Fitting a nanobody to a RelE/ParE protein

A helical tyrosine, its ring within reach of several binder loops, stands out on the RelE/ParE family plasmid stabilization system protein of Mobiluncus mulieris. Here a nanobody against that surface was mutated step by step. All structures and effects on binding came from computer prediction, not laboratory measurement.

Target: MSDIYRVIYAPLAYLDLRDIYAYIALDLESPDAAQNQIDRIQDQVSTLEFMPYRHAVVDWEPWRSQEVHRLPVNRYVVFYTIDEPIRLVTVIRVVYSGRNLLALAARDS

Starting nanobody: QLQLVESGGGLVQAGGSMRLSCAASRNIEPYNMGWHRQAPGKQRELVAKILFGAPKYADSVKGRFTISRDNTKNTVYLQMNSLKVEDTAVYYCAASNLLTGENYWGQGTQVTVSS

This is the structural model for those sequences.
């Protein structure tokens, strides 16, 4: 009977979400699109309560060694870690897929 | 701990309007705020929620209900228009902290829609 994980956002991931909303809603002047994008990301992240290992670990350092998983959502990628002993999934970043991910990961580590 | 107290419920005729309020004991800005309802014999269901400036509604209430928040008063509102008998339920205010995973619930306010 299934392992259920608690899913939270790290502070930087929460700010990533807020920045995504603000960019689409204000800079692109598309509040309906912003609402839809935040909704899609949250819906997909909520599925990590179940079987969070199903998404691959990234294939580059330092996040490979830190066992950071990736979950693509439209043009964004959700990065998360799993603390198995306490069954906790932590979303560490939410970033646009065209971004320089190696530089981002090096700065966060 | 975050405490939530709902008010504004009562009896209203079908087609009427009602506004629910949810007062929070502290700053609500970092919370995903929402309203749920539970009709007799039914499961509790989401009615509306709001994160940042992004509301989301259940299909059954879309176009009739509006969620809003006033962070300066630590209060969330649910404006309910064009009420139907099937909107009869206990309405609960909810707050979810995305950083801790903690959820908080109010004690509920009854809304009764008569034909």
């Amino acid at each position: 009977m299934s392992d259920i994980y608690r899913v939270i956002y790290a502070p930087l991931a929460y700010l990533d979400l807020r920045d995504i909303y603000a960019y689409i809603a204000l800079d692109l002047e598309s509040p309906d699109a912003a609402q839809n994008q935040i909704d899609r990301i949250q819906d997909q992240v909520s599925t990590l309560e179940f079987m969070p290992y199903r998404h691959a670990v990234v294939d580059w350092e330092p996040w490979r060694s830190q066992e950071v998983h990736r979950l693509p959502v439209n043009r964004y990628v959700v990065f998360y870690t799993i603390d198995e002993p306490i069954r906790l999934v932590t979303v560490i970043r939410v970033v646009y897929s065209g971004r320089n991910l190696l530089a981002l990961a090096a700065r966060d580590s | 701990q975050l405490q939530l107290v709902e008010s504004g419920g009562g009896l209203v005729q079908a087609g009427g309007s009602m506004r629910l309020s949810c007062a929070a004991s502290r700053n609500i800005e970092p919370y995903n705020m929402g309203w749920h309802r539970q009709a007799p014999g039914k499961q509790r269901e989401l009615v509306a929620k709001i994160l940042f400036g992004a509301p989301k509604y259940a299909d059954s209430v879309k176009g009739r209900f509006t969620i809003s928040r006033d962070n300066t008063k630590n209060t969330v509102y649910l404006q309910m228009n064009s009420l139907k008998v099937e909107d009869t339920a206990v309405y609960y205010c909810a707050a979810s902290n995305l950083l801790t995973g903690e959820n908080y619930w109010g004690q509920g306010t009854q809304v009764t829609v008569s034909s």

Numbering runs sequentially along each chain, not by an antibody scheme. Initially, the binder's CDR2 loop lay against the target's helices, while CDR3 reached the strand carrying R6 and Y9. Both touched that tyrosine, target Y14. Each variant was made from, and compared with, the best so far, called the working design.

L51D+F52M+G53Y altered CDR2, where L51 grazed target I38 and Q42, F52 nestled against target Y14, L17, R18 and Y21, and G53's backbone hydrogen-bonded to target Y21. The predicted verdict for binding was severe impairment. No reliable pose emerged, so no single mutation could be blamed.

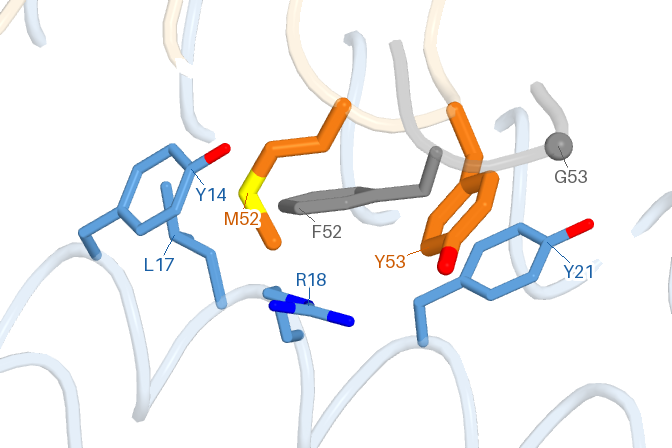
F52M and G53Y by target Y14, L17, R18 and Y21, with old side chains gray, new ones orange and target residues blue. Only one of the repeated predictions is pictured each time, with dashes for its possible hydrogen bonds; a bond that most other predictions lack is treated as absent in the text.

P30S+F52Y+L98W changed F52, a CDR1 proline brushing target Y14, and L98, which leaned on target Y9 and Y14 and paired backbones with Y9. This binder was predicted to underperform the working design badly. Its placement was uncertain, perhaps because the larger aromatics lacked room.

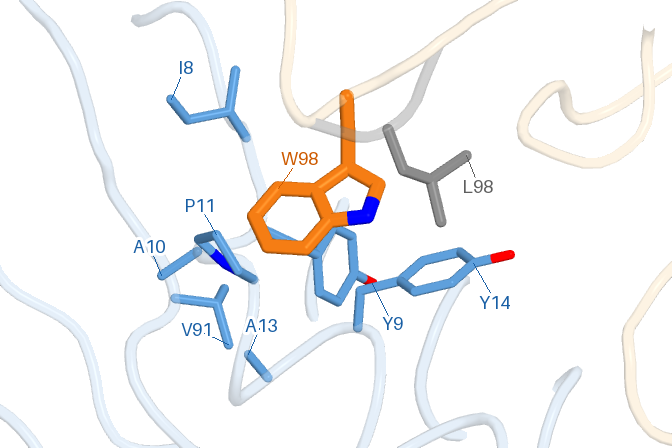
L98W near target Y9, P11 and Y14, overlaid on the earlier pose.

G53M+K56H+L98I replaced G53, L98 and the lysine salt-bridged to target D43. With these in place, modelled binding appeared weaker. The pose was unresolved, though a mostly neutral histidine would probably sustain that bridge poorly.

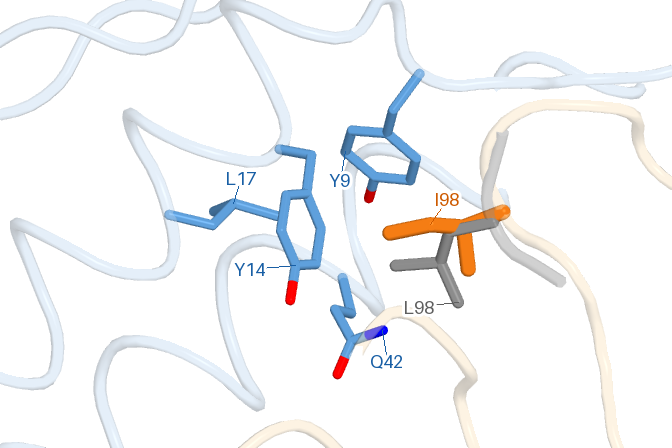
L98I near target Y9 and Y14.

K56R+S96R+L98M revisited K56 and L98 and changed S96, which had no steady target contact. The computed verdict was improvement, and this became the working design. R56 kept the bridge to target D43, M98 kept leucine's contacts, and R96 grazed target V7. Binder L51 and A54 also settled against target Q42 and I38, respectively. Longer, flexible side chains may have eased the fit, but none was tested alone.

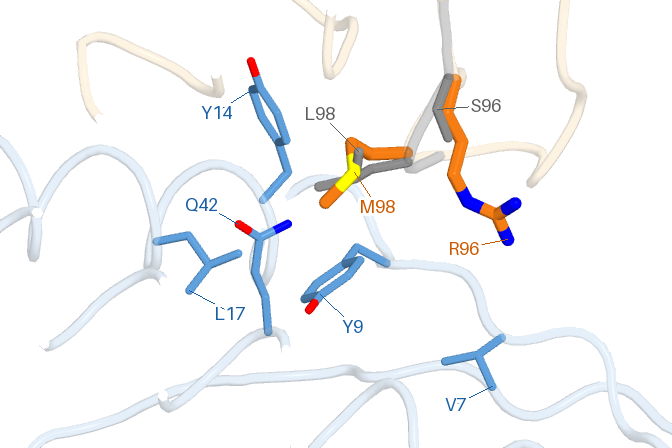
L98M and S96R near target V7, Y9 and Y14.

A54I enlarged an alanine tucked against target Y21, Q35 and I38. The resulting binder fell far below the working design in predicted binding. It had no dependable pose, suggesting that the branched side chain overfilled this spot.

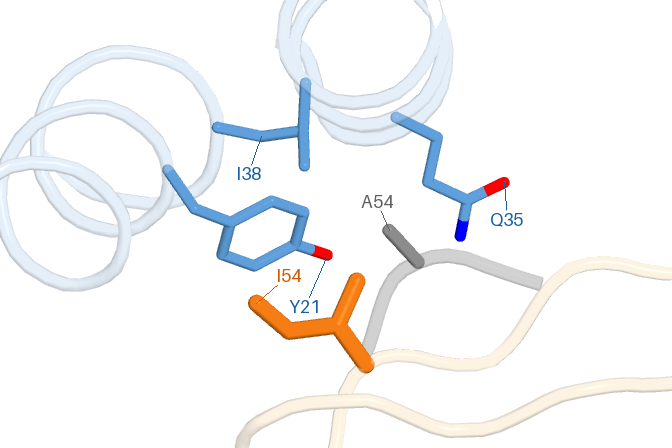
A54I near target Y21, Q35 and I38.

G53E+M98N+L99M changed the backbone partners of target Y21 and Y9, plus a leucine skimming target I8 through P11 and Y14. With these in place, predicted binding dropped sharply. The contacts could not be established, but polar asparagine plausibly suited the target's tyrosine rings less than methionine.

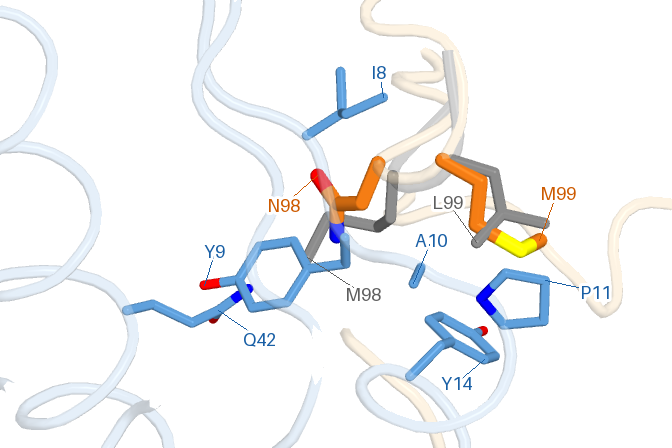
L99M and M98N near target Y9, P11 and Y14.

T100Q lengthened the CDR3 residue whose backbone hydrogen-bonded to target R6. The modelled verdict was a large impairment, without a trustworthy pose. A backbone contact does not explain this, although threonine may have helped shape the loop.

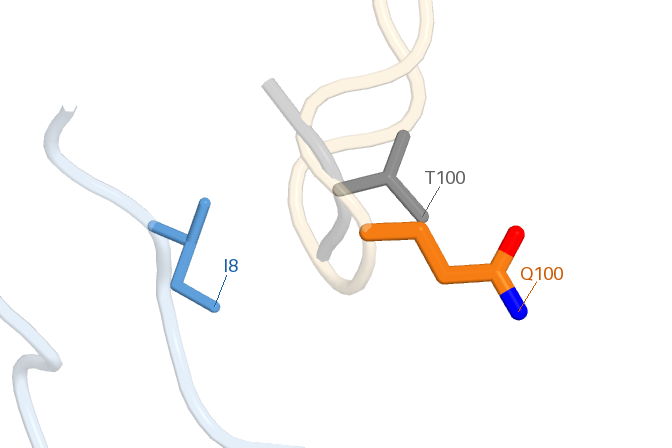
T100Q near target I8.

F52D+P55G+R96L removed the ring lying on the target's Y14 helix, a proline touching and hydrogen-bonding to target Q35, and the arginine near target V7. This binder was expected to trail the working design by far. It found no clear position, and burying a charge in phenylalanine's place was one possible cost.

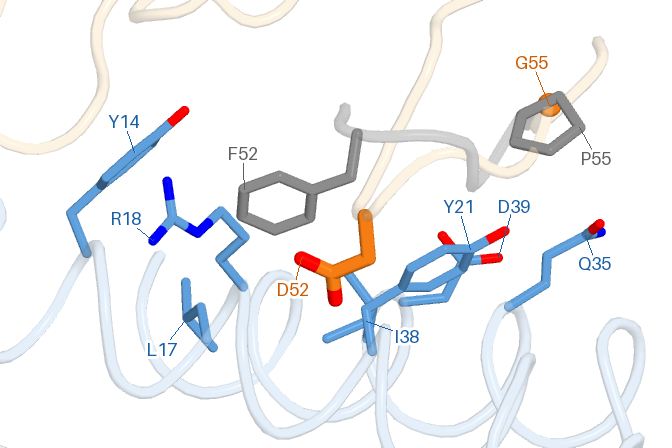
F52D and P55G near target Y14, Y21 and Q35, overlaid on the earlier pose.

A54L returned to the alanine beside target Y21, Q35 and I38. With leucine in place, computed binding appeared far weaker, and the pose was again uncertain. Since leucine and isoleucine branch differently, their shared bulk was the likelier problem.

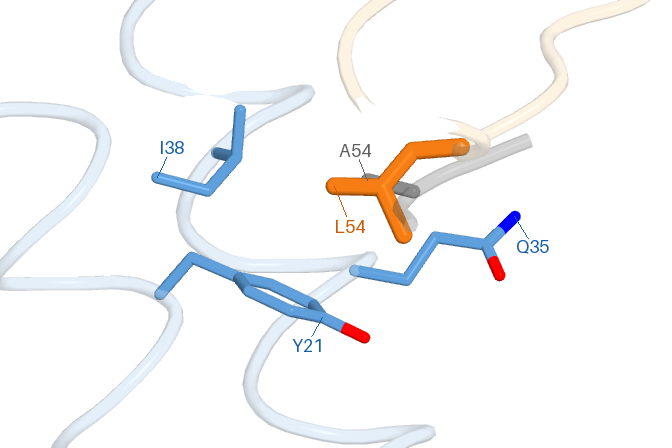
A54L near target Y21, Q35 and I38.

L51G+L99Y+G101P changed the leucine resting on target Q42, the lightly engaged L99, and a glycine grazing target I8. The predicted verdict was a heavy loss. No convincing complex formed, possibly because moving glycine and adding proline disturbed the loops.

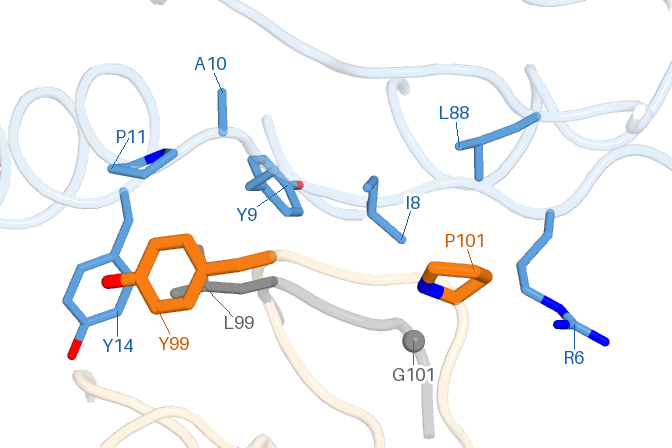
L99Y and G101P near target I8, P11 and Y14.

F52V+R96T+T100W shrank the helix-facing phenylalanine and swapped the residues beside target V7 and R6. The binder greatly underperformed the working design in the prediction. Its pose was unreliable, but valine would probably cover much less helix than a ring.

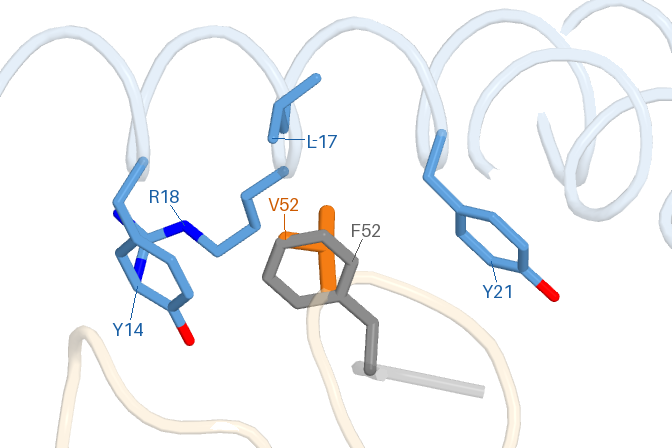
F52V near target Y14, L17, R18 and Y21.

E29D shortened a CDR1 glutamate that salt-bridged target R18 and bonded through its backbone to target Y14. With aspartate in place, predicted binding roughly matched the working design, which was retained. The backbone bond survived and the bridge vanished, suggesting that the bridge added little here.

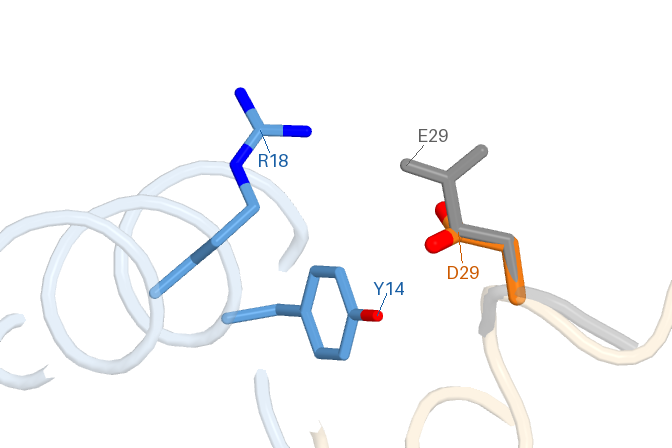
E29D near target Y14 and R18.

L51F+F52M+R56K changed the residues meeting target Q42, the Y14 helix and D43. The computed verdict was impairment. F51 added contacts with target Y14, L17 and I38, and K56 kept the salt bridge. However, binder positions 52 to 54 all lost their hold on target Y21, and M98 slipped off target Y14. Those losses probably outweighed the gains.

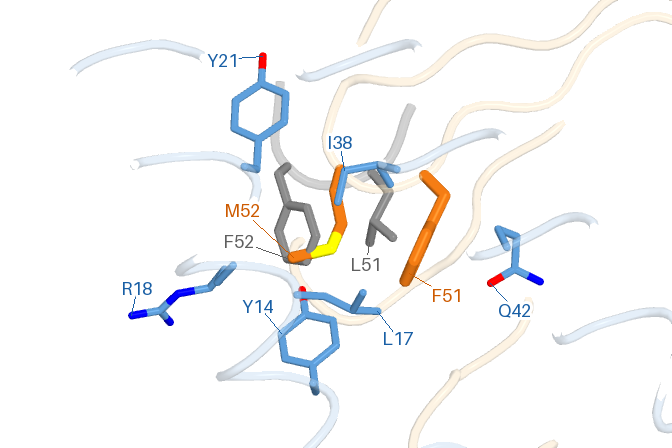
F52M and L51F near target Y14, Y21 and Q42.

G53Y+P55Y+L99M put rings at the positions bonded to target Y21 and Q35 and replaced the leucine near target P11. This binder was predicted to lag far behind. No firm pose was available, though crowding in CDR2 seemed plausible.

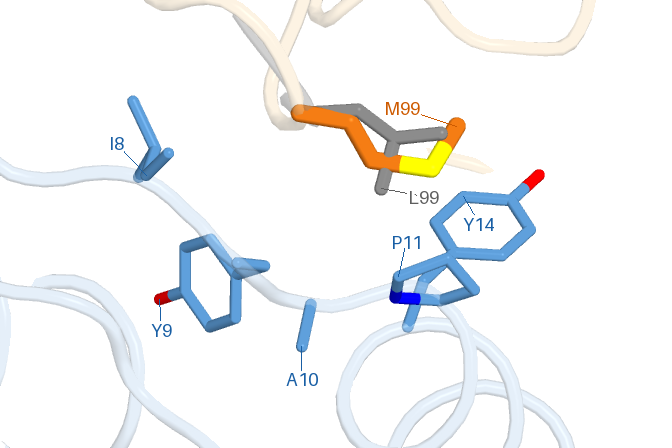
L99M near target P11 and Y14.

P30L replaced the CDR1 proline that only brushed target Y14. With leucine in place, the modelled binder appeared to outbind the working design, and succeeded it. Both L30 and binder L51 now lay against target Y14. Better coverage of the ring, or release from proline's rigid backbone, could explain the gain.

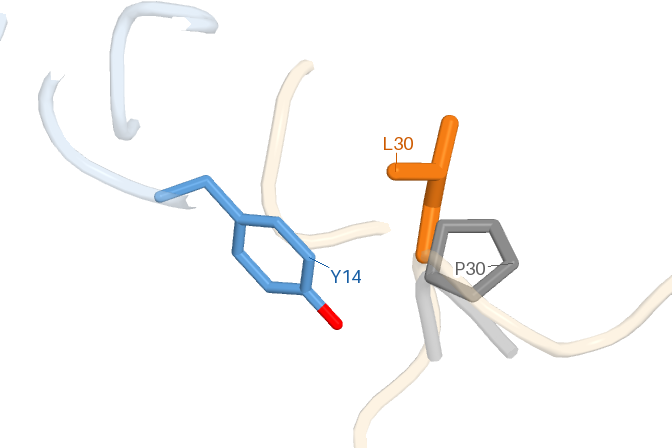
P30L near target Y14.

L30G+N32E+P55A removed that new leucine and changed N32, which grazed target Q42, and P55, which rested on target Q35. The predicted verdict was improvement, and all three were carried forward. G30's backbone and E29's side chain hydrogen-bonded to target Y14, and E32 to target Q42, while binder A55 and L51 made only light contact. Polar bonds may have repaid the lost packing. Glycine's showing also hinted that backbone freedom mattered more than bulk at position 30.

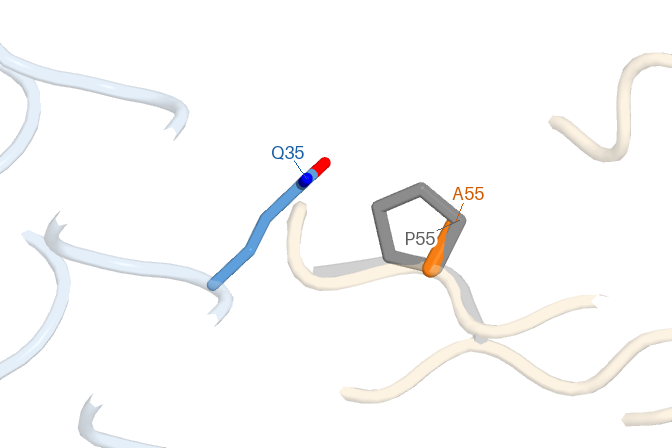
P55A near target Q35.

A55Y+L99V+G101D changed the alanine near target Q35, the leucine now seated on target P11 and Y14, and the glycine skimming target R6 and I8. This binder was computed to underperform by a wide margin. Y55 bonded to target Q35 and D101 salt-bridged target R6, but V99 lost target Y14, E29 lost its bonds to target Y14 and R18, and T100 its bond to R6. The new contacts apparently displaced more useful ones.

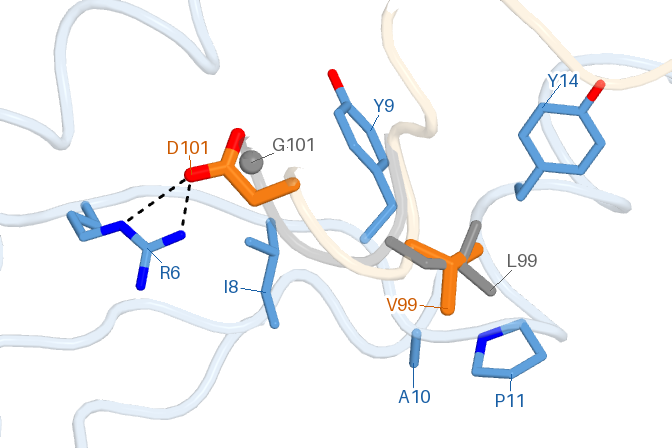
L99V and G101D near target R6, P11 and Y14.

L51F+G53R+A54R enlarged the loosely engaged L51 and both small residues beside target Y21. With these in place, predicted binding appeared far poorer. R53 bonded to target Y21 and R54 bridged to target D43, yet G30 and E32 lost their hydrogen bonds and M98 left target Y14. The added bulk probably shifted the whole binder.

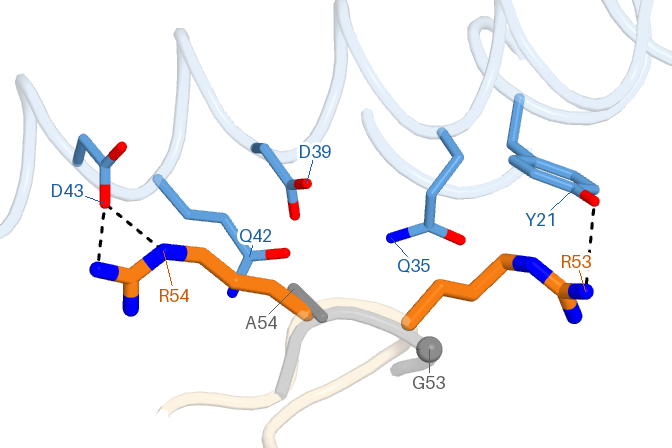
A54R and G53R near target Y21, Q35 and D43, with the old binder overlaid on the new pose.

M98T shortened the methionine lying on target Y9 and Y14 and pairing backbones with Y9. The modelled verdict was severe impairment, with no settled pose. Threonine branches close to the backbone and probably could not reach across both rings.

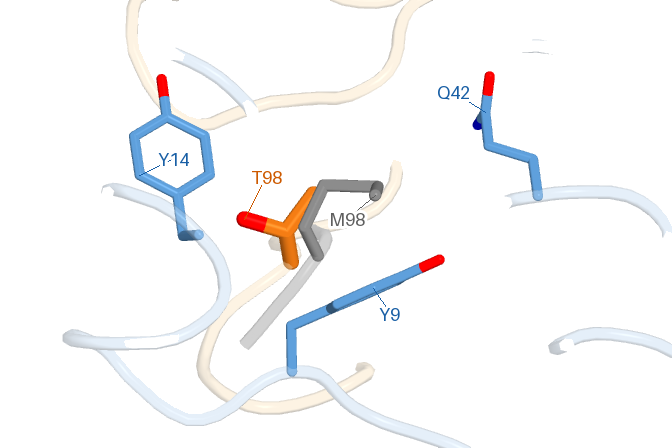
M98T near target Y9, Y14 and Q42.

The best design overall carried P30G+N32E+P55A+K56R+S96R+L98M. It had a confidently modelled interface and was predicted to bind far better than the start.

Final nanobody: QLQLVESGGGLVQAGGSMRLSCAASRNIEGYEMGWHRQAPGKQRELVAKILFGAARYADSVKGRFTISRDNTKNTVYLQMNSLKVEDTAVYYCAARNMLTGENYWGQGTQVTVSS

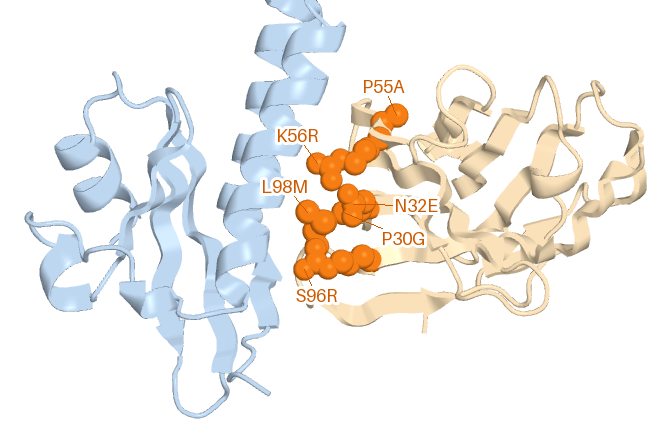
The final complex, with the target pale blue, the binder pale orange and side chains that differ from the start as orange spheres.

The predictions favored a binder that surrounds target Y14 while keeping hold of target Y21. In CDR1, that meant hydrogen bonds from E29 and G30 to Y14 and from E32 to target Q42. In CDR2, it meant phenylalanine at 52 against the helix, small residues at 53 and 54 beside Y21, and a positive side chain at 56, where arginine ultimately bridged target D39 and D43. In CDR3, it meant a flexible hydrophobic residue at 98 pairing backbones with target Y9, leucine at 99 against target P11 and Y14, and threonine at 100, its backbone bonded to target R6.

The clearest things to avoid, each tested alone, were bulky residues at binder position 54, threonine at 98 and glutamine at 100. Every variant replacing F52, G53 or L99 also lost predicted binding, though always alongside other mutations. New salt bridges did not rescue variants that gave up contacts around target Y14.